Interviewer: The target is a hydrogenase maturation protease from Alphaproteobacteria: MPVLCHSRAGTDAADRDAGGRRGHGHCHRNPALTARILILGIGNPGRGDDGLGPAAAAAIARMALPSVTTSDPYQLAIEDAADIAEHDVIWFVDATMSGIDPYTVDEIHPATEIGFTSHVLSPHAVLGIARDYFSRTHRAFLLAIRGYNFAFSEALTPQAAENLADALAMLTRRLRDTGTEP

The starting binder is a nanobody: QVQLQESGGGLVQAGGSLRLSCAASGRTDRLEITGWFRQAPGKEREFVAAISSDGSTTKYVDSVKGRFTISRDNSKNTVYLEMNSLKPEDTAVYYCGATVLDTDNYDDEELYNYWGQGTQVTVSS

Computed backbone of the complex, before any changes:
Amino acid sequence: MPVLCHSRAGTDAADRDAGGRRGHGHCHRNPALTARILILGIGNPGRGDDGLGPAAAAAIARMALPSVTTSDPYQLAIEDAADIAEHDVIWFVDATMSGIDPYTVDEIHPATEIGFTSHVLSPHAVLGIARDYFSRTHRAFLLAIRGYNFAFSEALTPQAAENLADALAMLTRRLRDTGTEP
Amino acid sequence: QVQLQESGGGLVQAGGSLRLSCAASGRTDRLEITGWFRQAPGKEREFVAAISSDGSTTKYVDSVKGRFTISRDNSKNTVYLEMNSLKPEDTAVYYCGATVLDTDNYDDEELYNYWGQGTQVTVSS
């Protein structure tokens, strides 16, 4: 949750600027200084490494980071656009069968056109719905974590679990930085 | 991959002291927190103490405050638990755990990514 604090963001410089008391005593930080972050961990936990997205969301949720909300949809749907529209920064976390170990991060943008011929929406499509129907655009990222086995299993493969650990180390650092700056 | 190896357990009389070691190997550069948990027979595993990777933050369960000290030696990738004034209630298998998550929830075992095999501490009366 964005924090409105009186020149507090762990910095004396902000205190002086707000204080001008040099010297102002207190000010509210604008909510825009603390980004509201949504983590969408996409995938099916019953399909082996397709559980990487939900596992990432679960780990982040347990950290109880301020201003961070998590969701673990099996697949993206139109209602996710409404959730997206209530946040400032969006992270889509998903498994990939291909690509570079351990994971990749790409900044992504809304789709140019939105087709509703499929019941499964891409991250780009959901962002497009947020743009077109909720008048919101976002900084959005796709964290694709490399997986290896997508058969029926509730367990991640050992290497997928290591890729998840690498991705979580990176993501939690990014979330702490983003949470203190819009 | 990270491997954790505990050592230093044993039998000690009440009031005695013991030092546990947790040596980490592998991809230790991404570890943010290392901690100790313990499990007495028939009980759930419980948090004991944890230390941040840079050593700046420590946390203890109330029942060991003042008696146990957690520390680290980064040149050896080793975390220590110095246990003093031991009581029979401290008898348990002690597990070293570590997490890659930069979290304030040091006592939540579900956040720990890696675990050792445990070392037995037995405190006789």

Where do they meet?

Designer: On two helical stretches of the target, A59 to M63 and E162 to R176, where hydrophobic side chains lie among charged ones. The binder reaches them mainly through CDR3, with salt bridges from CDR1. Numbering is sequential along each chain, not an antibody scheme. Every structure and change in binding here is computed rather than measured.

Interviewer: What does S52T do in the binder's CDR2?

Designer: The modelled interaction is essentially unchanged. Neither serine nor threonine keeps contact with the target, and the starting design remains the incumbent, the best so far.

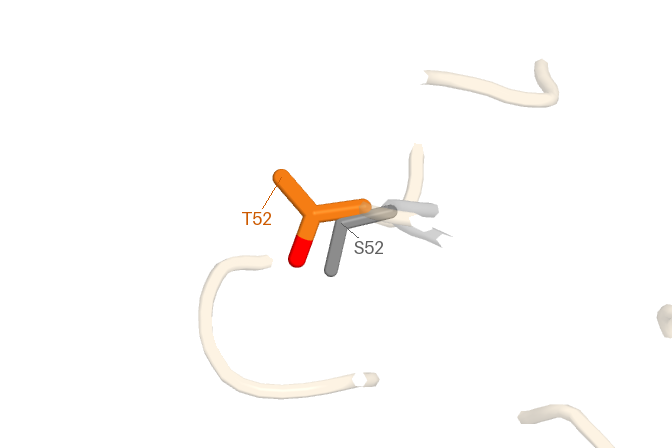
S52T, with the old side chain gray and the new one orange; target residues, blue in close-ups, are too distant to appear. Dashes in these pictures mark polar contacts in a single prediction; the text counts only contacts that most of the models share.

Interviewer: And T103F, in CDR3?

Designer: The predicted effect is neutral. Phenylalanine rests against target M63, as threonine does. Binder L111 gains contact with target A59, but binder R30 loses a hydrogen bond to the target's E162 backbone, and binder D102 loses its salt bridge to target R176. These changes may offset each other.

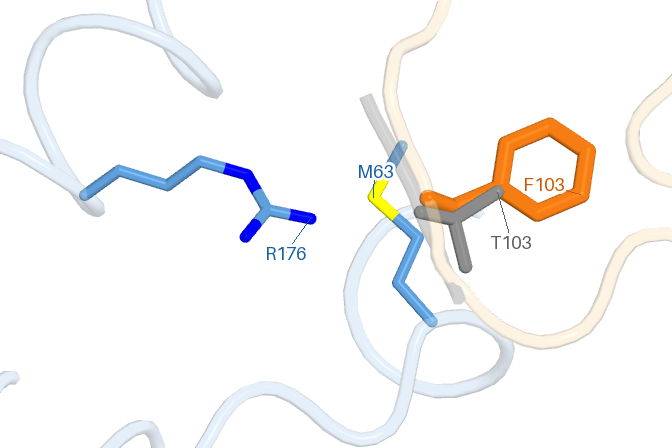
T103F with target M63 and R176.

Interviewer: What about V100M, in the same loop?

Designer: The modelled interaction gets weaker. Valine sits against target A165 and A169, whereas the mutant cannot be placed reliably. Those small alanines probably let the helix come close, leaving little room for a longer side chain.

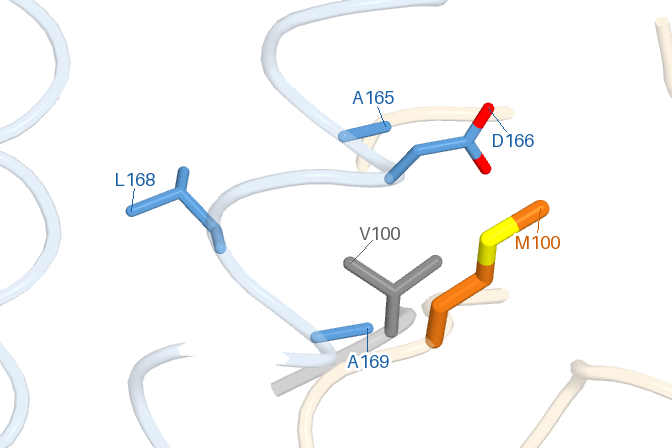
V100M with target A165, D166, L168 and A169.

Interviewer: How does L31I fare in CDR1?

Designer: It makes no appreciable predicted difference, so the incumbent stays. Neither isomer steadily touches the target, although binder R30 again loses its hydrogen bond to the target backbone.

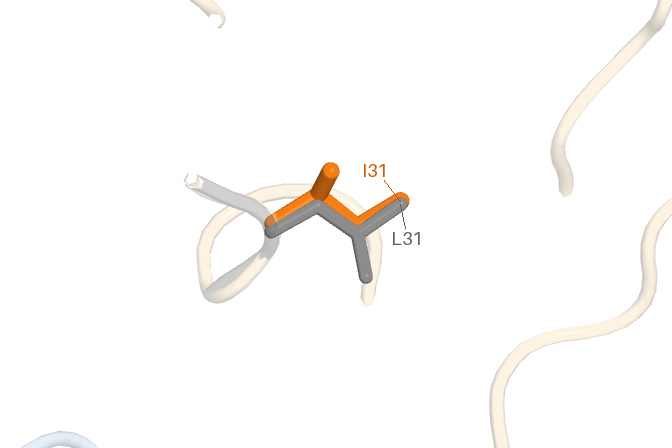
L31I, with no target residue near enough to draw.

Interviewer: What happens with L111V+Y114H in CDR3?

Designer: The predicted effect is strongly negative. In the incumbent, L111 leans on target R62, while Y114 lies against target E162 and hydrogen-bonds to it. The mutant has no dependable pose. Both replacements are shorter and may fail to reach these partners, but neither can be blamed alone.

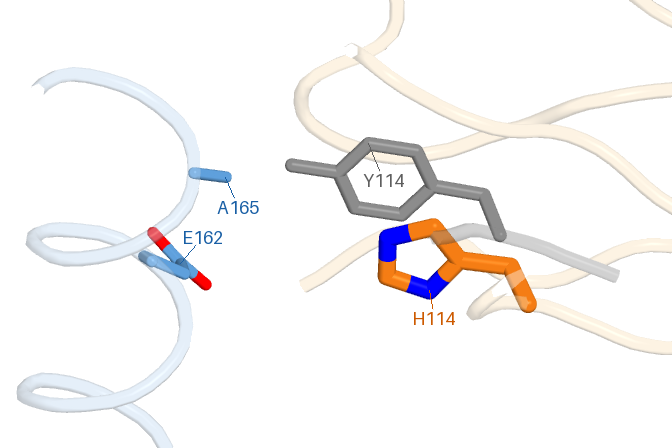
Y114H with target E162 and A165.

Interviewer: And T103W?

Designer: The modelled interaction becomes much weaker. Threonine contacts target M63, but with tryptophan the binder's placement is uncertain. Since phenylalanine is tolerated, the likely problem is the size or shape of the double ring.

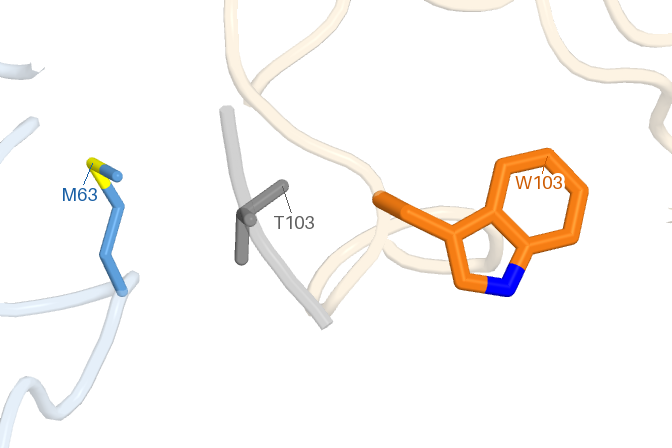
T103W with target M63.

Interviewer: What does R27D+R30K do in CDR1?

Designer: Predicted binding holds about level, and the pair is not kept. Aspartate gives up R27's salt bridge to target D166. Lysine at 30 loses the backbone hydrogen bond but still pairs with target E162 and D166, so one positive charge may suffice in this combination.

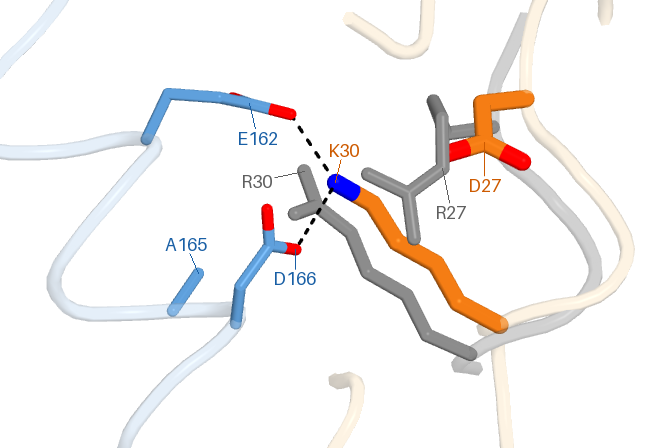
R27D+R30K with target E162, A165 and D166.

Interviewer: And L101M, in CDR3?

Designer: The modelled interaction gets stronger, and this mutant becomes the incumbent. Leucine touches target M63 and L168; methionine keeps both and also reaches A59, I60 and T172. Its flexible, unbranched chain seems to fit further into the largely hydrophobic patch between the helices. Binder D104 also gains a salt bridge to target R176.

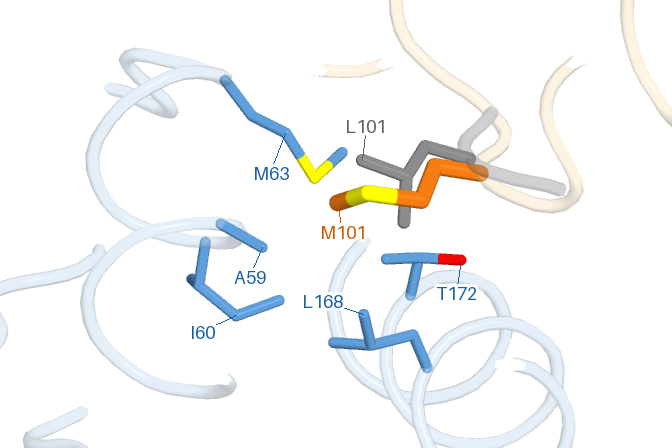
L101M with target A59, I60, M63, L168 and T172.

Interviewer: From there, what about M101L+N105Y?

Designer: The predicted effect is negative. Leucine's reach shrinks back to target M63 and L168. In CDR3, N105 hydrogen-bonds to the backbone of target R62 and M63; tyrosine instead lies against M63 and A64, and the binder shifts position. Either the reduced packing or the missing hydrogen bonds could be responsible.

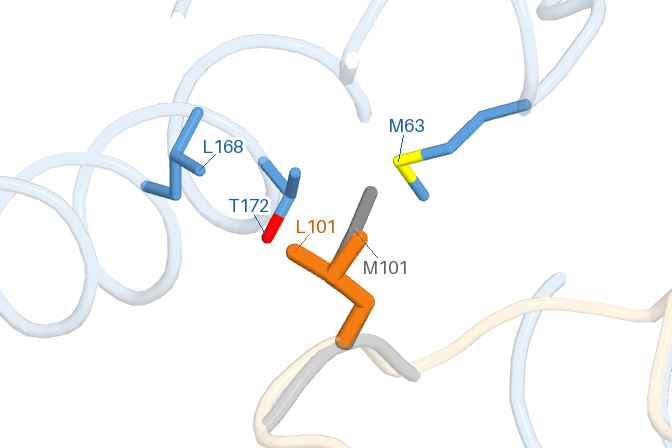
M101L with target M63, L168 and T172, the old binder overlaid on the new pose.

Interviewer: What does N113Q do, further along CDR3?

Designer: Its predicted effect is positive, so it joins L101M in the incumbent. Asparagine has no lasting target contact, and the longer glutamine only grazes target L168. Meanwhile binder M101 loses contact with target I60. The contacts don't really explain the gain.

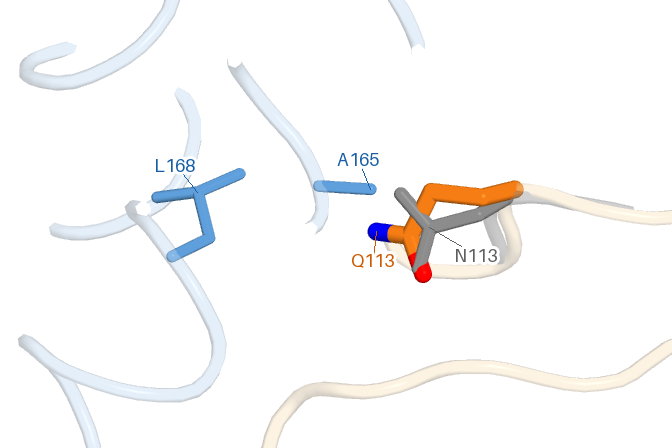
N113Q with target A165 and L168.

Interviewer: And M101L+Y106W?

Designer: This mutant's modelled interaction is far weaker. Leucine keeps target M63 and L168 but loses A59, and neither aromatic residue at CDR3 position 106 steadily meets the target. That fits a preference for methionine at 101, though tryptophan might also disturb the loop.

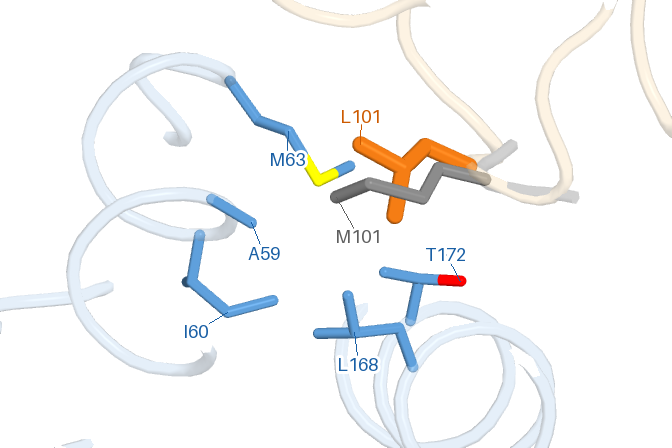
M101L with target A59, I60, M63, L168 and T172.

Interviewer: What about L31I+E32F in CDR1?

Designer: The modelled interaction strengthens, and both mutations enter the incumbent. E32, which forms a salt bridge with target R173 in the starting design, only brushes it by this stage. Neither new residue holds a target contact, but binder D102 gains packing and a backbone hydrogen bond with target T172, suggesting an indirect effect on CDR3. L31I alone is neutral in the starting design, but that different background leaves the credit here with the pair.

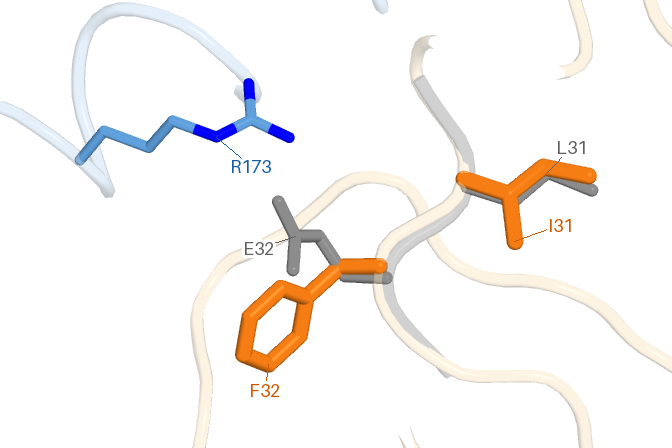
L31I+E32F with target R173.

Interviewer: How does M101K fare?

Designer: The predicted effect is sharply negative. Methionine nestles against target A59, M63, L168 and T172, while the lysine mutant yields no trustworthy placement. Lysine is also long and flexible, but burying its charge in this patch is probably costly.

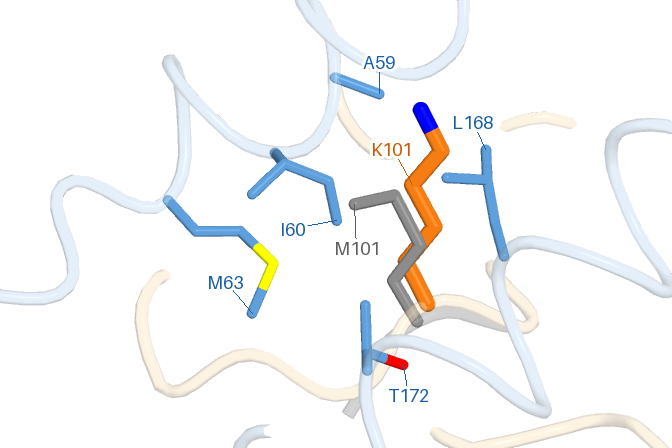
M101K overlaid on the earlier design's pose, with target A59, I60, M63, L168 and T172.

Interviewer: And V100F?

Designer: It greatly weakens the modelled interaction. Phenylalanine keeps valine's contact with target A165 but loses A169, although binder L111 picks up target M63. As with methionine at 100, the side chain seems too large for this spot.

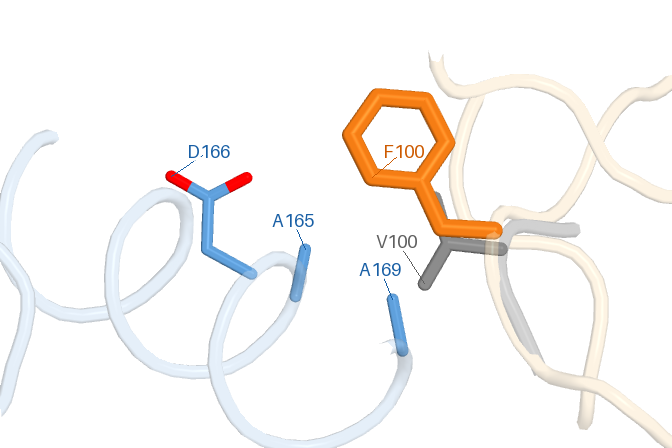
V100F with target A165, D166 and A169.

Interviewer: What does R27Y do?

Designer: The predicted effect is negative. Tyrosine loses the salt bridge to target D166 and finds no steady replacement, while binder L111 gains contact with target M63. Yet R27D+R30K loses that bridge at little predicted cost, so the bridge alone doesn't explain this result.

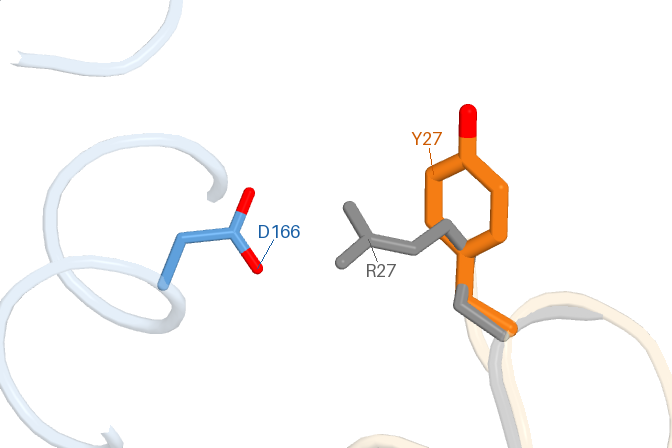
R27Y with target D166.

Interviewer: Which design comes out best overall?

Designer: The one carrying L31I+E32F+L101M+N113Q. Its modelled interaction is far stronger than the starting design's, though confidence in the predicted interface is only moderate. Its sequence is: QVQLQESGGGLVQAGGSLRLSCAASGRTDRIFITGWFRQAPGKEREFVAAISSDGSTTKYVDSVKGRFTISRDNSKNTVYLEMNSLKPEDTAVYYCGATVMDTDNYDDEELYQYWGQGTQVTVSS

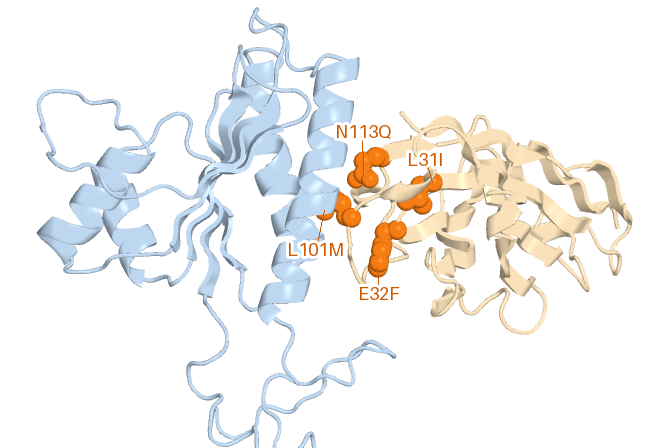
The whole final complex, with the target pale blue, the binder pale orange and side chains that differ from the start as orange spheres.

Interviewer: So what does this target want from a binder?

Designer: The predictions favor a closely fitted hydrophobic center in CDR3: compact valine at 100 against target A165 and A169, and flexible, uncharged methionine at 101 against target A59, M63, L168 and T172. Position 103 accepts threonine or phenylalanine beside target M63.

Around that center, they favor complementary charges and hydrogen bonds, though most of these positions are not varied alone. Binder R27 and R30 face the target's acidic E162 and D166 patch, binder D102 and D104 pair with target R176, and binder D108 pairs with target R62. Binder N105 hydrogen-bonds to the target backbone, while L111 and Y114 rest on target R62 and E162, respectively. Residues with little direct contact also appear to matter.

The predictions disfavor bulk at 100, lysine at 101, tryptophan at 103, tyrosine at 27, and shortening 111 and 114 together.